Interface review of a minibinder against a RelE family toxin

The target is a bacterial RelE family protein, the toxin component of a toxin-antitoxin system. The site covers a face of its β-sheet and the adjoining loops, where hydrophobic side chains lie among charged ones.

Target sequence: MAIRSFLHPGLERFARTGDTSGIVAQHAPKLNQLLAQLSFSGGSSLHLKQVPGFHSVKLKFQTELYAVKVNASWRLIFRIENGEICDLDYVQYH

Starting binder, 85 residues: MERVIRLINEHGLSDEEALDAMKDRFYPDATFEELVDMFFEDDPDGPGPPPGPPSKRMVIIAMALYFAGNPDLYEELLDAIEELI

In silico complex, binder last:
Amino acid sequence: MAIRSFLHPGLERFARTGDTSGIVAQHAPKLNQLLAQLSFSGGSSLHLKQVPGFHSVKLKFQTELYAVKVNASWRLIFRIENGEICDLDYVQYH
Amino acid sequence: MERVIRLINEHGLSDEEALDAMKDRFYPDATFEELVDMFFEDDPDGPGPPPGPPSKRMVIIAMALYFAGNPDLYEELLDAIEELI
Repeated sequence: MAIRSFLHPGLERFARTGDTSGIVAQHAPKLNQLLAQLSFSGGSSLHLKQVPGFHSVKLKFQTELYAVKVNASWRLIFRIENGEICDLDYVQYH
Repeated sequence: MERVIRLINEHGLSDEEALDAMKDRFYPDATFEELVDMFFEDDPDGPGPPPGPPSKRMVIIAMALYFAGNPDLYEELLDAIEELI
């Protein structure tokens, strides 16, 4: 039930310290909410389905990548391995 | 896919620099719009109005995922990015 790893150093710093210098500062309240929800859910599909905007990333080929929405343009992107959130990234999707 | 993203992030490469290197190695004649068409569906799942095309970072992620299934091609992808360093 944990986030095992981050790919985004600014997001990781925000998650550990509250330092917003590596993220879009206006996203901070939403990122706090999402990080808390993901830390609780881990890779559990039952709990993840209740996170607003949770979905599979849809590409023209099969992938095992997941996302939750920060807003219309931005996502947290991650994999799930052994029940844990892995390689959590913070990207502008659009 | 994580090896590509870590390499970019840890060395402070821009998405533009990284994508250009990856594109020039494997799809030198493609435009950005053509790359998007290769990897992304026109109507992604999810509600609401479409906010626009995928970003350069998302194309990088898509390419990394696509090539991760072939170790030789994946190493060539990493080599292209490593040449920027």

In the starting design, the binder's N-terminus and helix 1 sit against target L7. The end of helix 3 and the long loop after it run along target L59, K60 and F61, while helix 4 reaches target L65, D89, V91 and Y93. All structures and binding effects here are computed rather than measured, with each verdict reflecting how a structure prediction model rates the interface. Each mutant is built on, and compared with, the best design so far, called the working design. Mutations are always in the binder, and target residues are labelled as such.

1. S55→P, at the start of helix 4, is predicted to be beneficial. Serine hydrogen-bonds to the backbone of target Q92 and Y93, whereas proline packs against both residues. Proline often suits the first turn of a helix, so added rigidity and packing may outweigh the lost bonds. This mutant becomes the working design.

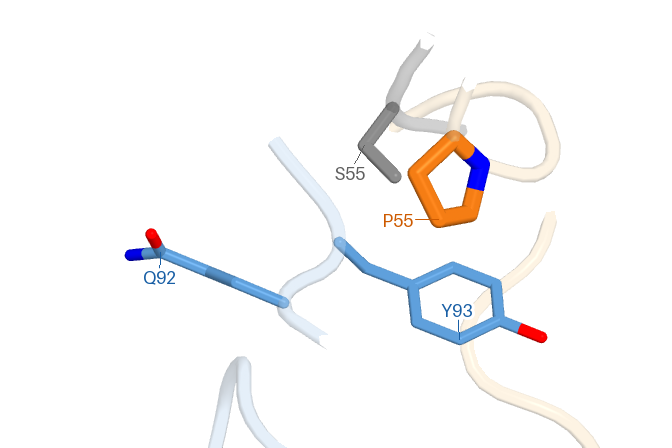
S55→P, with the old side chain in gray, the new one in orange, and target Q92 and Y93 in blue. In every panel, a dashed line is a polar contact in that particular model; only those that persist from model to model count as bonds in the text.

2. M38→A, in helix 3, is predicted to be harmful and is dropped. Either side chain only grazes target K60, so direct contacts do not explain the result. Methionine may instead support the binder's own fold.

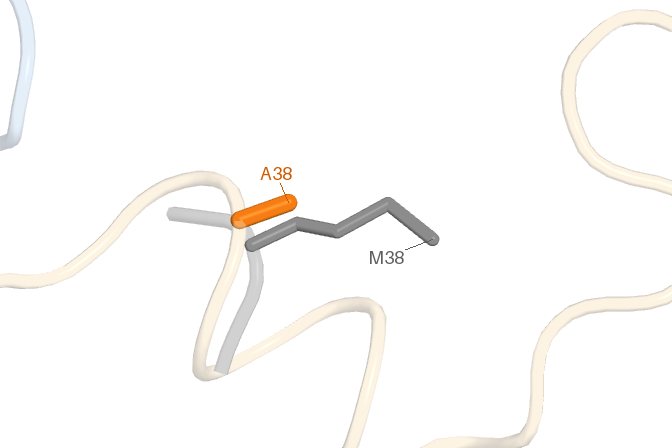
M38→A, with no target residue near enough to be drawn.

3. The loop mutant P51→D is predicted to bind worse. Both residues make only marginal contact with target H94, and elsewhere binder I61 stops packing on target D89. One possible cost is a floppier loop, since aspartate restrains the backbone less than proline. P51 stays.

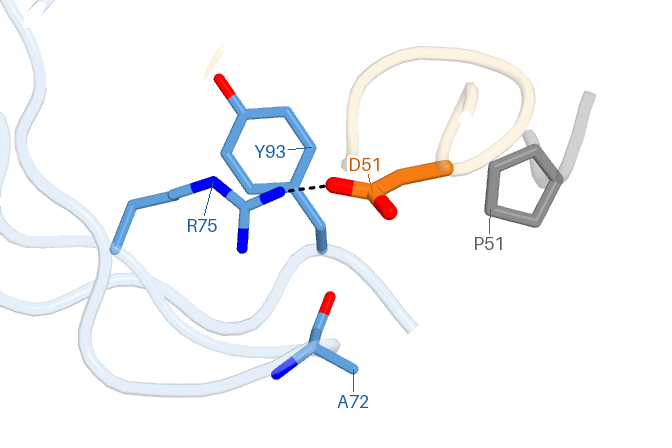
P51→D with target A72, R75 and Y93.

4. Together, M1→Y at the N-terminus and I5→T in helix 1 are predicted to be strongly deleterious. In the working design both positions pack on target L7, and M1 also reaches target R79 and D87. The mutant cannot be placed reliably, so its contacts are unknown. Small, polar threonine may cover the leucine poorly, but its effect cannot be separated from the tyrosine's. Neither is kept.

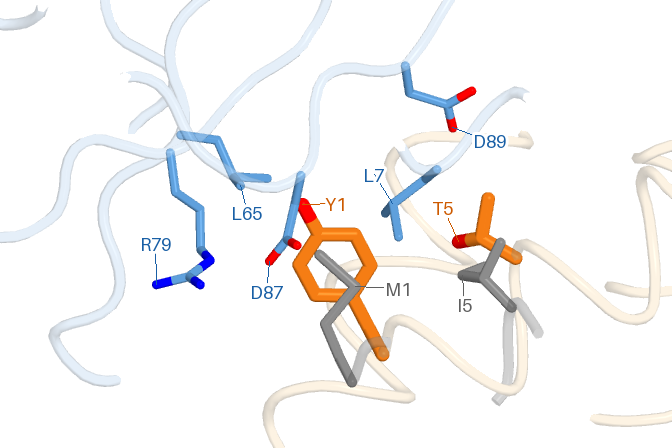
M1→Y and I5→T with target L7, R79 and D87.

5. The mutant combining M22→L in helix 2, M38→I in helix 3 and E41→P in the loop is predicted to bind worse and is set aside. Positions 22 and 38 have little or no target contact before or after. E41 makes a backbone hydrogen bond with target K58, which disappears with proline. Proline's lack of an amide hydrogen is a plausible cause, though the methionine replacements may also matter.

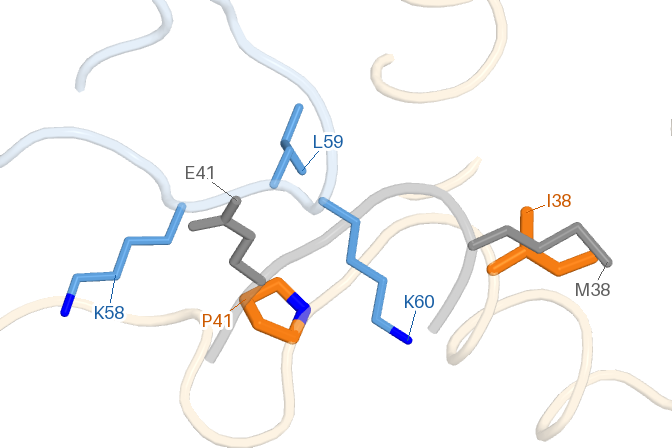
E41→P and M38→I with target K58, L59 and K60.

6. E2→Q near the N-terminus, with G46→F and P49→L in the long loop, is predicted to be helpful. Glutamine replaces a negative charge close to target D87 with a hydrogen bond to it. L49 packs on target H55 and V57, where proline had no lasting contact, while F46 finds no stable partner. Nearby, binder G48 and P50 engage target R75. Charge relief and new hydrophobic packing could both contribute, and all three mutations are carried forward.

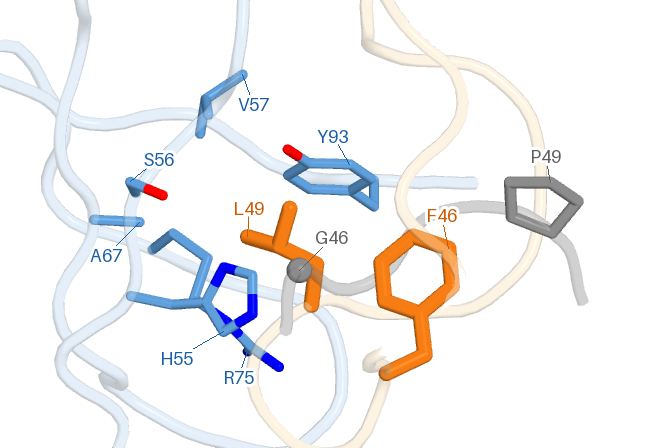
P49→L and G46→F, with the old binder laid onto the new pose, alongside target H55, V57 and R75.

7. The mutant with M1→F, E41→D and, in helix 4, R57→Y is predicted to bind far worse. Tyrosine hydrogen-bonds to target D89 but gives up arginine's salt bridge to it, along with a bond to the backbone of target L7. D41 loses the backbone bond with target K58, while F1 retains methionine's packing partners. The lost polar contacts are the likelier explanation, and the working design stands.

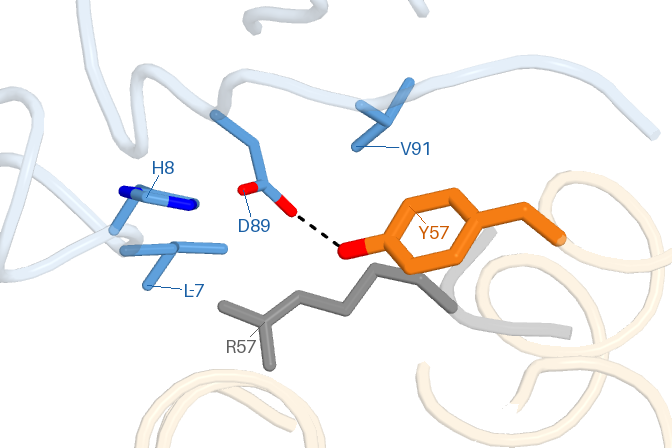
R57→Y with target L7, H8, D89 and V91.

8. Pairing F39→Y in helix 3 with P53→G in the loop is predicted to be very harmful. Tyrosine preserves the backbone bond with target K60 and the packing on target F61. Glycine loses a faint contact with target Y93, and binder G48 and P50 release target R75. A looser loop could account for this, although a cost from the added hydroxyl cannot be excluded. Both are discarded.

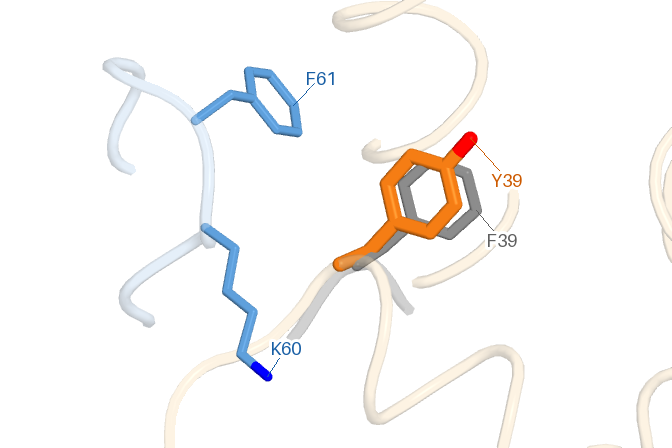
F39→Y with target K60 and F61.

9. E41→A, with R57→E and A62→V in helix 4, is predicted to be deleterious and is not retained. Alanine keeps the backbone bond with target K58, and valine touches target F61 as well as target L59. E57 puts a negative charge beside target D89 in place of the salt bridge, and binder N9 loses its hold on target L7 and P9. The charge reversal is the most obvious suspect.

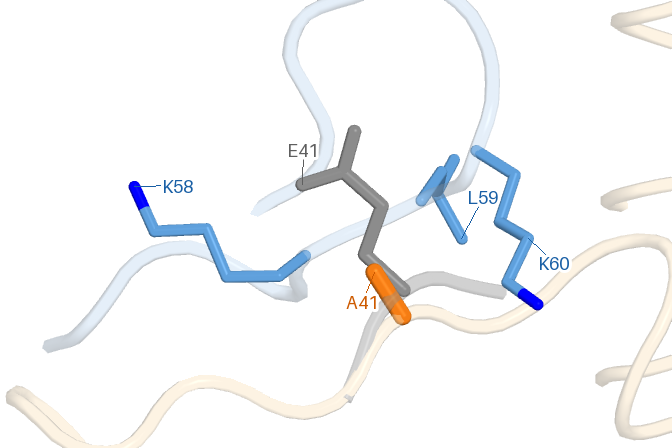
E41→A with target K58, L59 and K60.

10. The loop mutant carrying D45→E and P53→R is predicted to bind much worse. The backbone hydrogen bond from position 45 to target H55 is lost, arginine makes no consistent contact, and binder G48 and P50 leave target R75. This suggests a disturbed loop shape, which either mutation could cause. Neither goes forward.

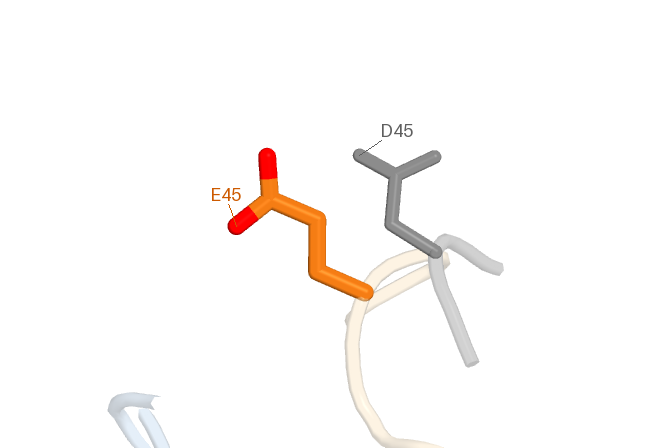
D45→E, with no target residue close enough to show.

11. I61→M and Y66→F, both in helix 4, are predicted to be strongly deleterious as a pair and are left out. Position 61 stays on target L65 and trades target L7 for target I77, while position 66 still packs on target F61. These modest changes do not readily explain so large an effect, though the loop also loses contacts with target R75.

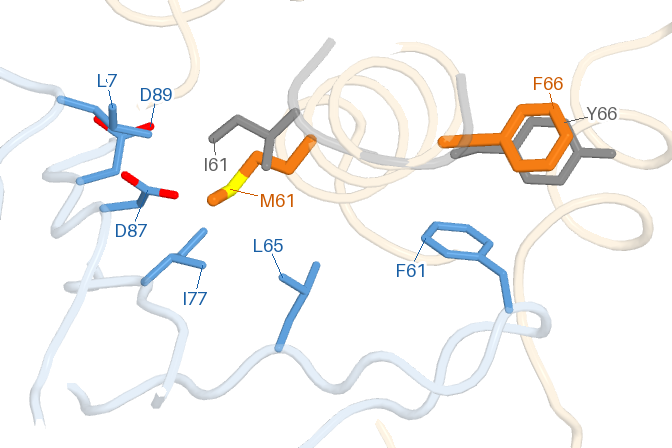
I61→M and Y66→F with target L7, F61, L65 and I77.

12. The combination of M1→L, I5→M and I61→Q is predicted to be neutral. L1 and M5 maintain the packing on target L7, consistent with that patch accepting different hydrophobic side chains. Q61 leaves target L65 but hydrogen-bonds to target D89, perhaps an even exchange. The working design is unchanged.

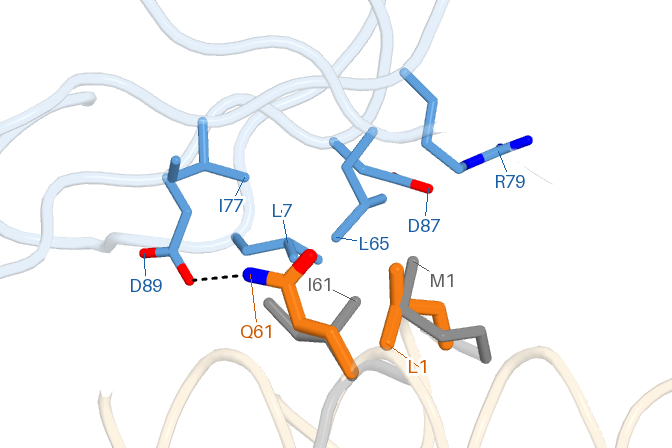
I61→Q and M1→L with target L7, L65, D87 and D89.

13. E41→L with G48→W, both in the long loop, is predicted to be very harmful. The backbone bonds to target K58 and R75 survive, and the new side chains add packing on target L59 and G53, respectively. However, binder L49 comes off target V57. Tryptophan may distort a loop that relies on glycine's flexibility, or glutamate's charge may be missed beside the target lysines. The pair is dropped.

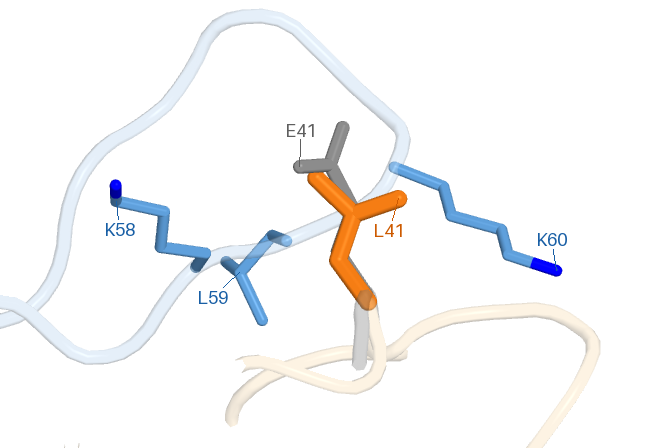
E41→L with target K58, L59 and K60.

14. The mutant with M1→I, D45→E and A62→L is predicted to bind far worse and is not adopted. I1 keeps methionine's contacts, but E45 loses the backbone bond to target H55, as in mutant 10. L62 extends to target F61, while binder I61 loses target L65 and binder N9 its bond to target L7. Crowding under helix 4 may therefore add to a loop defect.

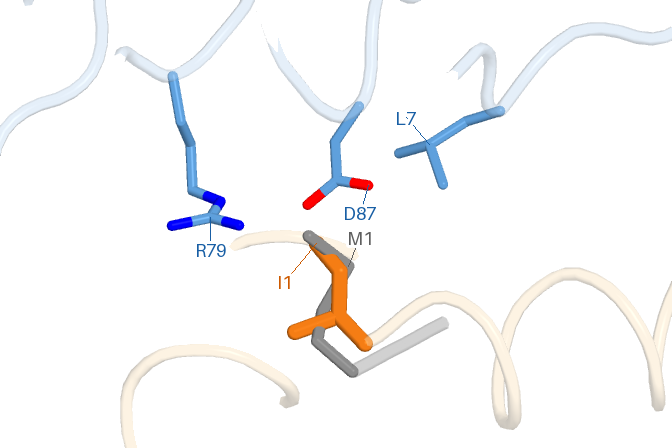
M1→I with target L7, R79 and D87.

15. In helix 4, M58→A plus L65→I is predicted to be highly deleterious. Binder M58 normally lies on a hydrophobic patch of target V57, I77, V91 and Y93, and binder L65 on target F61 and R79. The mutant yields no trustworthy model of the complex. Alanine probably leaves the patch uncovered, and β-branched isoleucine may fit the helix less well. Both original residues remain.

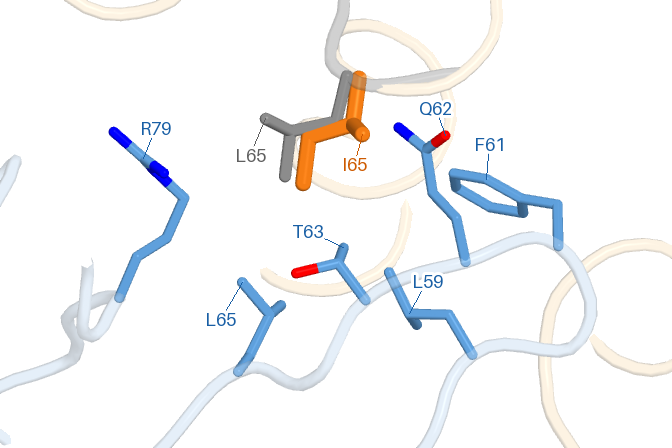
Binder L65→I with target L59, F61, L65 and R79.

16. With D45→A and L65→R, the binder is predicted to bind much worse. A45 loses the bond to target H55, while binder R65 gives up target F61 and brings a positive charge next to target R79. The binder also shifts on the target. Repulsion and the lost loop contact are both plausible causes, and neither mutation is kept.

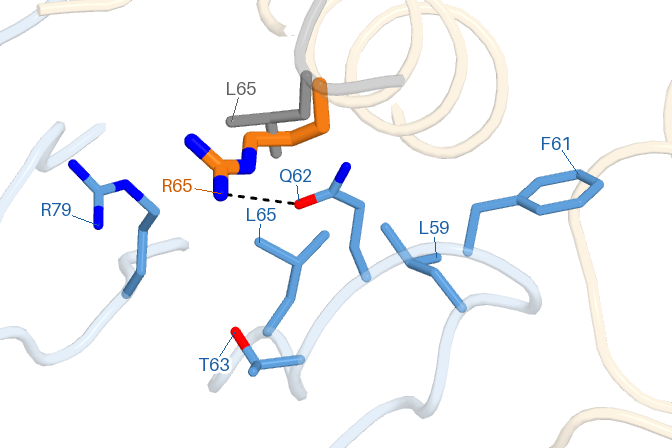
Binder L65→R with target L59, F61, L65 and R79.

17. M1→L with P53→L is predicted to be beneficial. L53 packs on target H55, whereas proline only brushed target Y93, and L1 touches target L7 and D87 more lightly than methionine did. The binder repositions: its R6 gains contacts with target F6 and P9, while its Q2 and G48 lose hydrogen bonds to target D87 and R75. Since M1→L also appears in neutral mutant 12, L53 is the likelier contributor, though it is not tested alone. Both enter the working design.

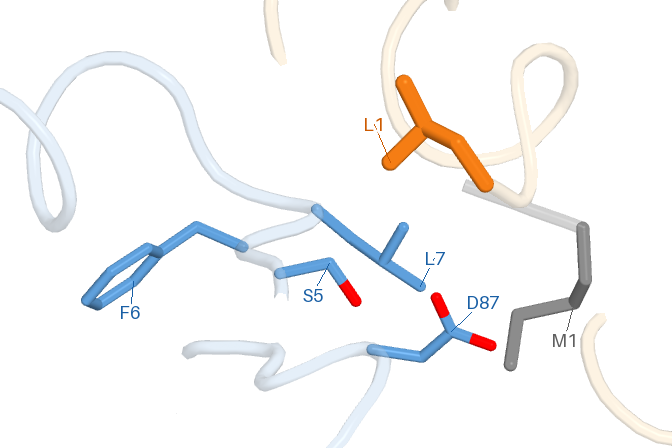
M1→L, with the old binder laid onto the new pose, alongside target S5, F6, L7 and D87.

Mutant 17 is the best design overall and is predicted to bind far better than the start. It carries M1→L, E2→Q, G46→F, P49→L, P53→L and S55→P.

Final sequence: LQRVIRLINEHGLSDEEALDAMKDRFYPDATFEELVDMFFEDDPDFPGLPPGLPPKRMVIIAMALYFAGNPDLYEELLDAIEELI

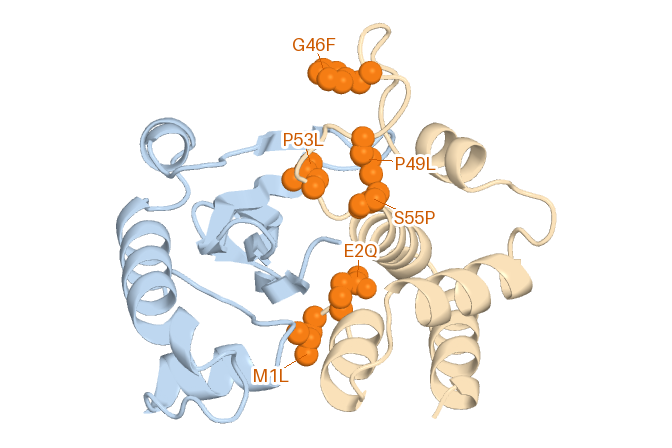
The whole final complex, with the target in pale blue, the binder in pale orange and side chains that differ from the start as orange spheres.

The predictions favor a binder that covers this target's sheet with hydrophobic side chains, although most positional preferences are inferred from combined mutations. In helix 4, binder M58 and I61 cover target L65 and I77, and binder L65 and Y66 join F39 around target F61. Arginine at binder position 57 supplies the positive partner for target D89, and proline is favored over serine at 55, the only gain traced to a single mutation. In helix 1, position 5 appears to need a hydrophobic side chain against target L7, supported by polar contacts from binder R6 and N9.

Before and within the long loop, the predictions favor backbone hydrogen bonds from binder F39 and E41 to target K60 and K58, retention of M38, D45, G48 and P51, and leucine at 49 and 53, although L49 no longer appears among the final contacts. They disfavor acidic residues facing target D87 or D89, a basic residue facing target R79, proline at binder position 41 and a small side chain at 58. Extra contacts alone are a poor guide, since several mutants that add packing are still predicted to bind worse.